# Fitting a nanobody to the helices of a UPF0122 protein

A leucine, flanked on its helix by a phenylalanine and an arginine, sat near the N terminus of our target, the UPF0122 protein AB8B22_01685. Let me take you through a ranked series of nanobody variants modelled against this protein.

The target sequence: MNKLEKLEDFLRHSILFLYYGELFSKKQREYLELYFEENSSFSEIAKKYKITRQAVYDNIKRGIKQLDEYEEKLKIFEKEKELKNKLLFLKSNFTLENLEKIIKEFDYDENLE

The starting nanobody: QVQLQESGGGLVQAGGSLRLSCAASGFTFSSSIMGWYRQAPGKEREFVAWILPNGITLYADSVKGRFTISRDNAKNTVYLQMNSLKPEDTAVYYCARGVFEGKKLIAYWGQGTQVTVSS

Folding the sequences together gives this model.
């Protein structure tokens, strides 16, 4: 894996953590916060919590896998990107018809009060 | 159309500082991933820094502690404050905008600004 691909994965998982971070236990979330938000090394995290570097690695590896699984099933990040693009299109091309087409894409939302 | 215009490059002595700016247009800046890459003569373009919409930053090891990326959403501008410059920092610096297409990060580049650090 080249350096660009490693950066791509880190950036993507940092964004997924914004969406799914509250789904983790407090302890797991703390490790992921240090990893993504503080850019801490495994050794630094291990020293802070007085556990092995391997335990930190295992926790973060599981967290990253869980982030991928959440996005694969829920697609919140992908759907938010698509919605933003549609709203930008509406901003430039507003008609009631265009708004209604976008609303219909959220079939469950048509039943909300 | 995406447009990225870098400025602030120049000649500086080792140990000095420069601040690069990148004016952006043609996309929603406040929700974009922005960054800097650099390319020295005869070398591959390399990562320098990224900043996410929420302010999270990532730095290459070679610049960590010396460079600071920041953004001003009101001005649609991203900055790179470069301190303690070394001759090894000499390169063309490119502003970048990152967009995910599925799982792949697609980068859009500016034209670059030359930074030359003399010993």
């Amino acid at each position: 894996m080249n350096k660009l691909e490693k950066l791509e994965d880190f950036l993507r998982h940092s964004i997924l953590f914004l969406y799914y971070g509250e789904l983790f236990s407090k302890k797991q979330r703390e490790y992921l916060e240090l990893y993504f938000e503080e850019n801490s090394s495994f050794s630094e995290i291990a020293k802070k919590y007085k556990i092995t570097r391997q335990a930190v690695y295992d926790n973060i590896k599981r967290g990253i896998k869980q982030l991928d699984e959440y996005e694969e099933k829920l697609k919140i990040f992908e759907k938010e990107k698509e919605l933003k693009n549609k709203l930008l299109f509406l901003k430039s091309n507003f008609t009631l018809e265009n708004l209604e087409k976008i609303i219909k894409e959220f079939d469950y939302d048509e039943n909300l009060e | 159309q995406v447009q990225l215009q870098e400025s602030g490059g120049g000649l500086v002595q080792a140990g000095g500082s420069l601040r690069l700016s990148c004016a952006a247009s043609g996309f929603t800046f406040s929700s974009s991933i922005m960054g800097w890459y650099r390319q020295a003569p005869g070398k591959e373009r390399e990562f320098v820094a990224w900043i996410l919409p929420n302010g999270i930053t990532l730095y290459a090891d070679s610049v960590k502690g010396r460079f600071t990326i920041s953004r001003d959403n009101a001005k649609n501008t991203v900055y790179l404050q470069m301190n303690s410059l070394k001759p090894e920092d000499t390169a063309v610096y490119y502003c970048a905008r990152g967009v995910f297409e599925g799982k792949k990060l697609i980068a859009y580049w500016g034209q670059g600004t030359q930074v030359t650090v003399s010993s």

The structures I describe were computed, and each verdict on binding came from a model's assessment of the interface, with nothing measured. In each round, a script made changes to the best design so far, which I call the baseline. Numbering is sequential along each chain and follows no antibody scheme.

## The CDR3 and CDR1 loops

Round 1 tried F100->W, enlarging an aromatic ring in the binder's CDR3. The starting nanobody could not be placed reliably on the target, so F100 had no partners I could name. Our calculations indicated that the change disfavored complex formation. The variant could not be placed either, leaving no contacts to explain the result, and the start remained the baseline.

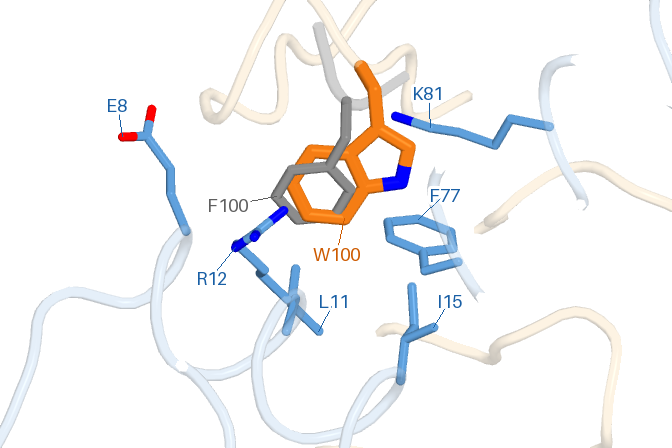
F100->W is shown with target E8, L11, R12, I15, F77 and K81, with the old side chain gray, the new one orange and target residues blue, as in every close-up. Dashes in these pictures mark polar contacts in a single prediction; a bond that most other predictions lack is treated as absent in the text.

Round 2 tried T28->I in CDR1, replacing a small polar residue whose partners were likewise unknown. In the model, this change seemed favorable to binding, and it entered the baseline. The nanobody now took a definite position, with I28 against target K84 and L88. Isoleucine probably suited this spot because a leucine and the carbon stem of a lysine together offer a nonpolar surface.

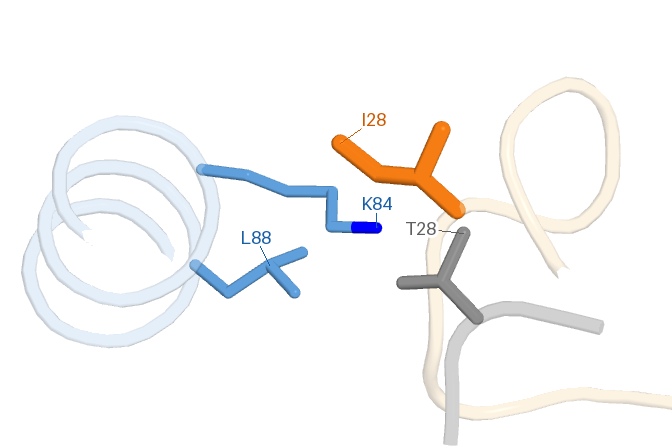
T28->I is shown with target K84 and L88.

Round 3 tried F100->M. In the new baseline, binder F100 lay among target L11, R12, I15 and F77 and made a backbone hydrogen bond to K81. The modelled interface after the change was plausibly far less stable, so F100 stayed. The variant had no dependable binding position. I suspect that flexible methionine, although hydrophobic, could not stand in for a flat, rigid ring.

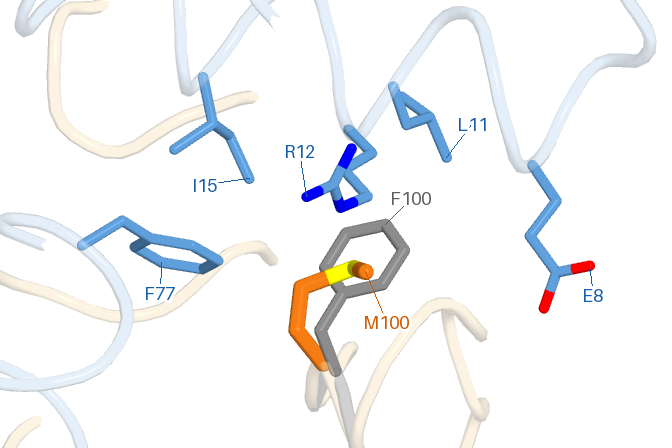
F100->M is laid onto the earlier design's pose, beside target E8, L11, R12, I15 and F77.

## Along the target's N-terminal helix

Round 4 combined W50->M/L52->Q/L58->D in CDR2. Binder W50 had rested on target L11, binder L52 on L11, S14 and I15, and binder L58 on L7 and F10. My guess from the predictions was that the trio greatly weakened binding, and it was dropped. The model no longer settled on a complex. Putting an amide and a charge against a largely hydrophobic helix face was probably costly, though I could not single out one change.

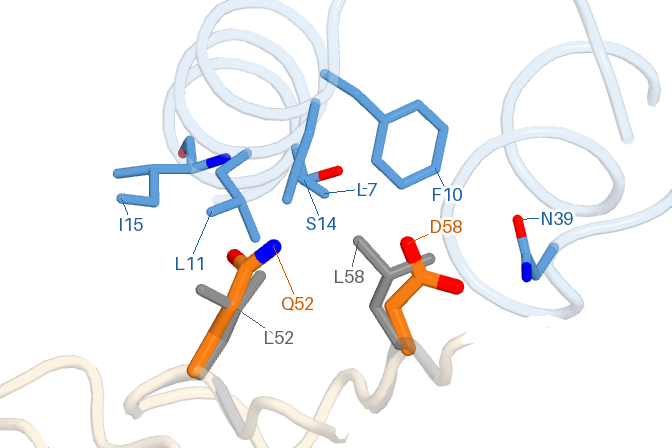
L58->D and L52->Q are laid onto the earlier design's pose, beside target L7, F10, L11, S14, I15 and N39.

Round 5 combined W50->L/Y59->L/L105->W. Besides the contact of W50 with target L11, binder Y59 had grazed target M1, and binder L105 had leaned on target E8, with a backbone hydrogen bond between them. With this variant, binding was expected to fall far below the baseline, which stood. No trustworthy arrangement emerged. Both this round and the previous one removed the broad W50 ring, making it a suspect, but crowding from tryptophan at 105 was also possible.

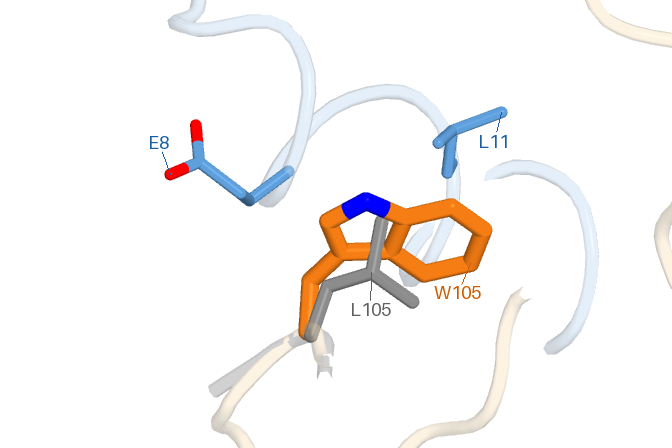
L105->W is shown with target E8 and L11.

Round 6 tried K103->T in CDR3, where the lysine had lain against target R12. Our calculations indicated that the change was roughly neutral toward complex formation, and the baseline kept K103. Threonine also lay against R12, suggesting that this contact needed neither the full length of lysine nor its charge.

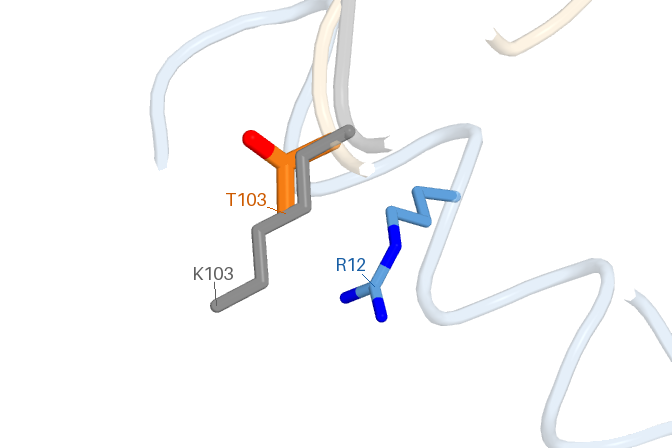
K103->T is shown with target R12.

Round 7 paired L58->W/A107->Y. Binder L58 had touched target L7 and F10, while A107 in CDR3 had no consistent partner. Placed in the baseline, the pair seemed favorable to predicted binding, and both changes were carried forward.

W58 now met target K3, F10 and N39, and Y107 brushed target E8, although binder L105 lost its backbone hydrogen bond to E8. The larger ring at 58 may have covered enough surface to outweigh that loss, but neither change was tested alone.

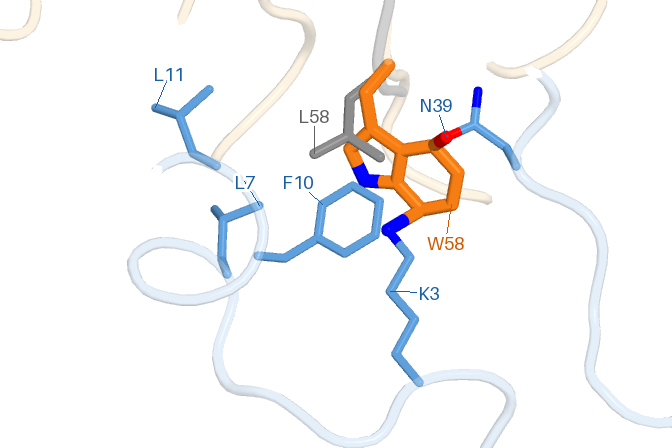
L58->W is shown with target K3, L7, F10, L11 and N39.

## Around target R12 and the stretch from F77 to K91

Round 8 tried K103->G, removing the binder side chain that rested on target R12. The computed interface was plausibly less stable, and K103 stayed. Glycine scarcely reached R12, although a salt bridge appeared between binder E101 and target K81. Read alongside the threonine result, this suggested that position 103 benefited from having a side chain, either to touch R12 or to limit the loop's flexibility.

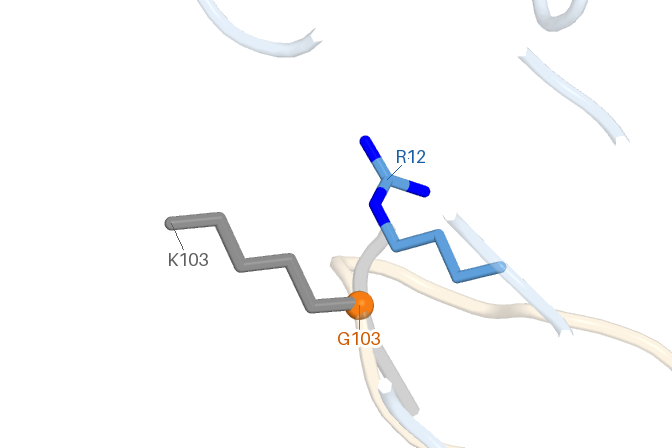
K103->G is shown with target R12.

Round 9 tried F27->W in CDR1, where the phenylalanine had only skimmed target L88. My reading of the prediction was that this weakened binding, so the baseline held. W27 made fuller contact, with target L88 and K91, but its neighbor I28 lost touch with target K84. The bigger ring may have shifted the loop, a reminder to check the neighbors whenever a residue gains contacts.

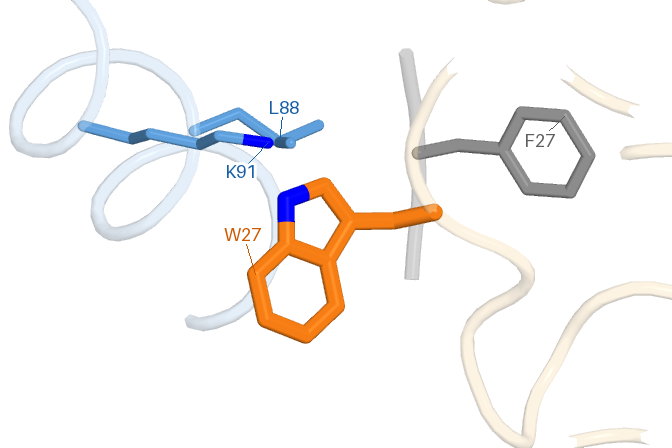
F27->W is shown with target L88 and K91.

Round 10 brought back F100->W, now in a baseline where F100 sat against target L11, R12, I15 and F77. Binding was expected to decrease, and F100 was retained. Tryptophan kept most of those partners and the backbone hydrogen bond to target K81, but exchanged I15 for E8. I inferred that the larger ring sat differently, trading a hydrophobic partner for a less suitable acidic one.

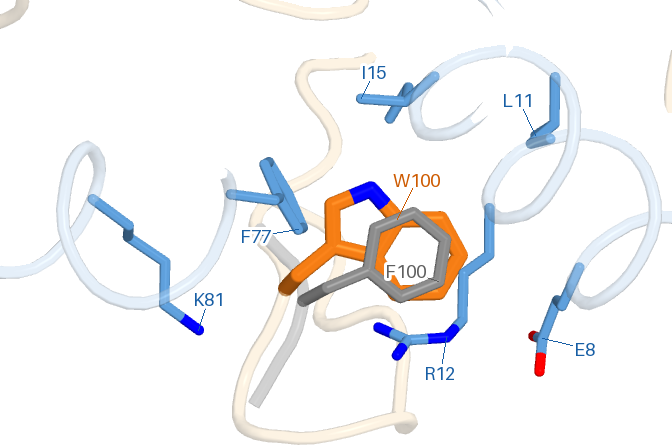
F100->W is shown with target E8, L11, R12, I15, F77 and K81.

Round 11 combined W50->L/F100->Q/G102->D. Binder W50 had covered target L7 and L11, F100 had occupied the site I just described, and binder G102 had lightly touched target R12 and K81. Our calculations indicated that the combination strongly disfavored complex formation, and it was set aside. The nanobody could no longer be placed with confidence. Removing both aromatic rings from target L11 was a likely cause, though the new aspartate could also have disturbed CDR3.

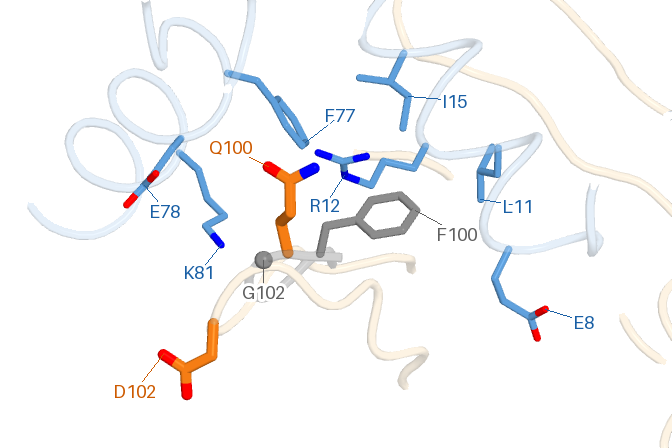
F100->Q and G102->D are laid onto the earlier design's pose, beside target E8, L11, R12, I15, F77, E78 and K81.

## The charged flanks at target E37 and K84

Round 12 tried I56->E in CDR2, where the isoleucine had sat against target E37. The change seemed unfavorable to binding in the model and was not kept. E56 still touched E37, bringing two negative charges close together. Their repulsion probably outweighed any benefit from the salt bridge between binder E101 and target K81, which appeared here too.

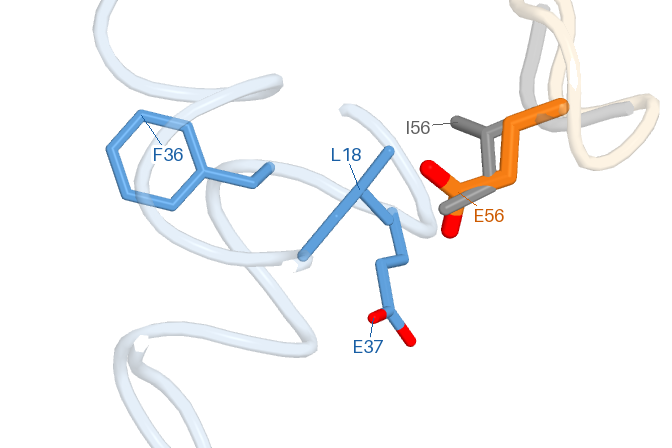
I56->E is shown with target L18, F36 and E37.

Round 13 tried S31->T in CDR1, where the serine had both pressed against target K84 and hydrogen bonded to it. The predicted interface was plausibly as stable as before, so the baseline was unchanged. T31 kept the hydrogen bond without the close packing, and binder E101 again paired with target K81. The hydroxyl shared by serine and threonine was probably what mattered.

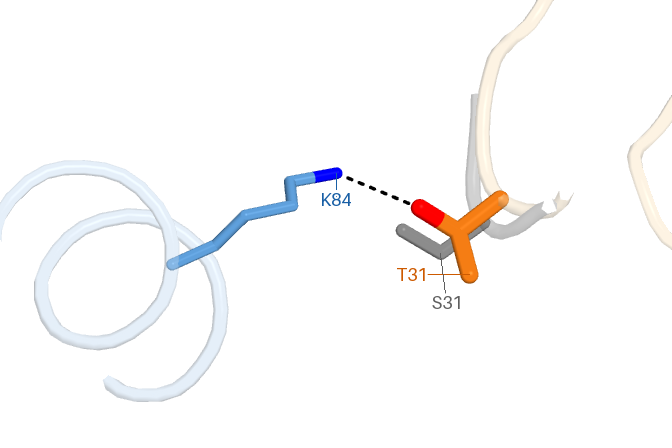
S31->T is shown with target K84.

Round 14 tried I56->V, trimming one carbon from the binder side chain beside target E37. My guess, going by the calculations, was that this strengthened binding, and V56 joined the baseline.

Valine still touched E37, and the salt bridge from binder E101 to target K81 formed. That bridge had also accompanied neutral and unfavorable changes, so it was an incomplete explanation. A compact, uncharged side chain may simply have fitted better, but the contacts did not settle the question.

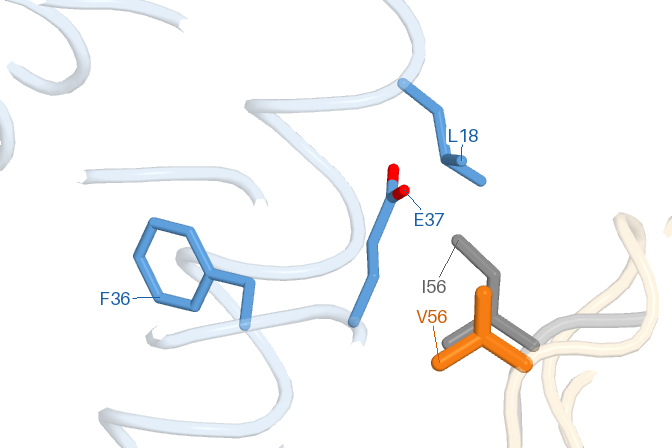
I56->V is shown with target L18, F36 and E37.

## Across all three binding loops

Round 15 combined S31->T/W58->P/Y107->H. In this baseline, binder S31 had hydrogen bonded to target K84, binder W58 had lain on F10 and N39, and binder Y107 had just reached E8. With this variant, binding was expected to increase, and all three changes were carried forward.

T31 kept its hydrogen bond, P58 nestled against target M1, L7 and F10, and H107 had no lasting contact. Elsewhere, binder V56 gained target F36, and binder L105 recovered its backbone hydrogen bond to target E8. Since S31->T alone had been about neutral in an earlier baseline, I suspected the other two changes. Their smaller side chains may have let the loops sit closer, but I could not divide the credit.

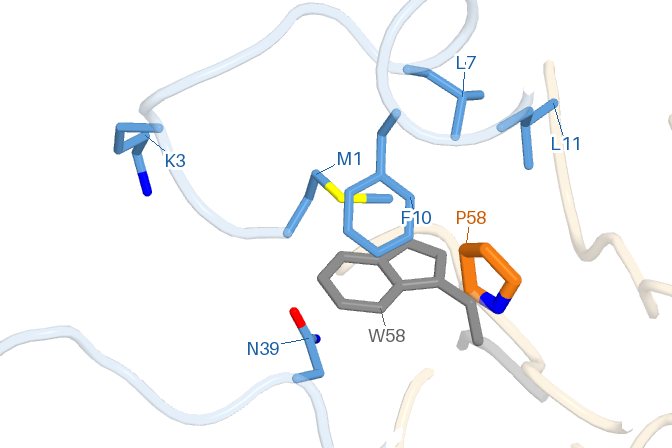
W58->P is shown with target M1, K3, L7, F10, L11 and N39.

Round 16 combined I33->L/V56->L/F100->A. Binder I33 had touched target I15, and binder V56 had met F36 and E37. Binder F100 had rested on target L11, R12 and F77, with its backbone hydrogen bond to K81. The modelled interface was plausibly far less stable, and the baseline stood. No reliable complex remained. Losing the F100 ring was the likeliest cause, given the other replacements there, although either leucine could have contributed.

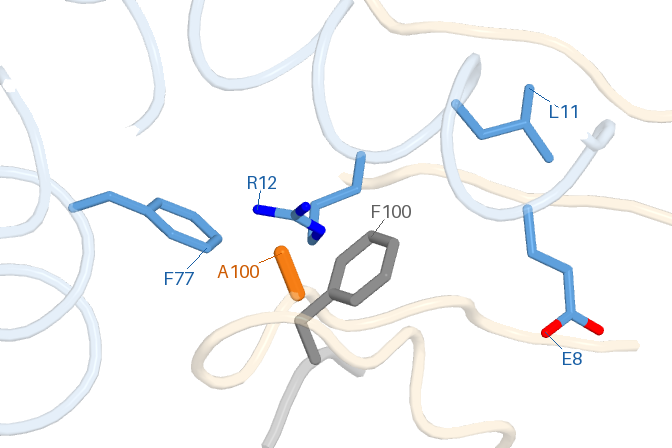
F100->A is shown with target E8, L11, R12 and F77.

## The whole interface

The best design overall was the one from round 15, which differed from the start by T28->I/S31->T/I56->V/L58->P/A107->H. It was predicted to bind far better than the start, with a confidently modelled interface.

Its sequence: QVQLQESGGGLVQAGGSLRLSCAASGFIFSTSIMGWYRQAPGKEREFVAWILPNGVTPYADSVKGRFTISRDNAKNTVYLQMNSLKPEDTAVYYCARGVFEGKKLIHYWGQGTQVTVSS

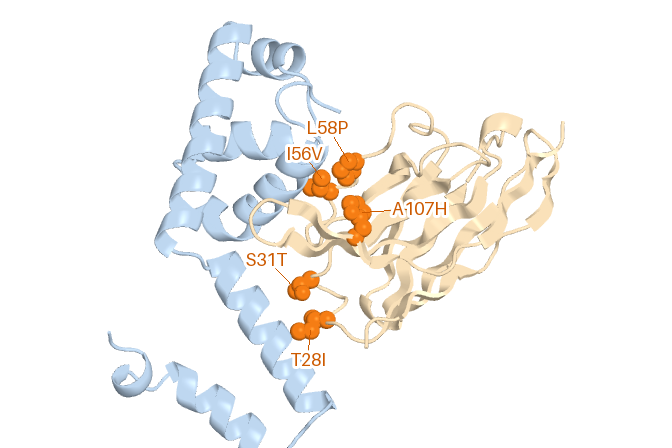
The whole final complex is shown with the target pale blue, the binder pale orange and the side chains that differ from the start as orange spheres.

So what did this target want from a binder? The predictions favored hydrophobic cover for target L7, F10, L11 and I15, supplied by binder I33, framework F47, W50, L52, P53 and P58, with binder N54 meeting target L18. Several of these were never varied and the rest changed only in groups, so their individual importance remained uncertain. The clearest preference was for phenylalanine at binder position 100, spanning target L11, R12 and F77.

Around that center, the predictions favored isoleucine at binder position 28, against target K84 and L88, and compact valine at 56, against target F36 and E37. They accepted either serine or threonine at 31 for the hydrogen bond to target K84, and either lysine or threonine at 103. Binder E101 and L105 completed the interface with polar links to target K81 and E8.

The predictions argued against replacing binder F100, enlarging F27 to tryptophan, putting glycine at 103, or setting a negative charge at 56 beside target E37. They also disfavored every combination that removed binder W50, including the one that turned polar side chains toward the hydrophobic face of the target's helix.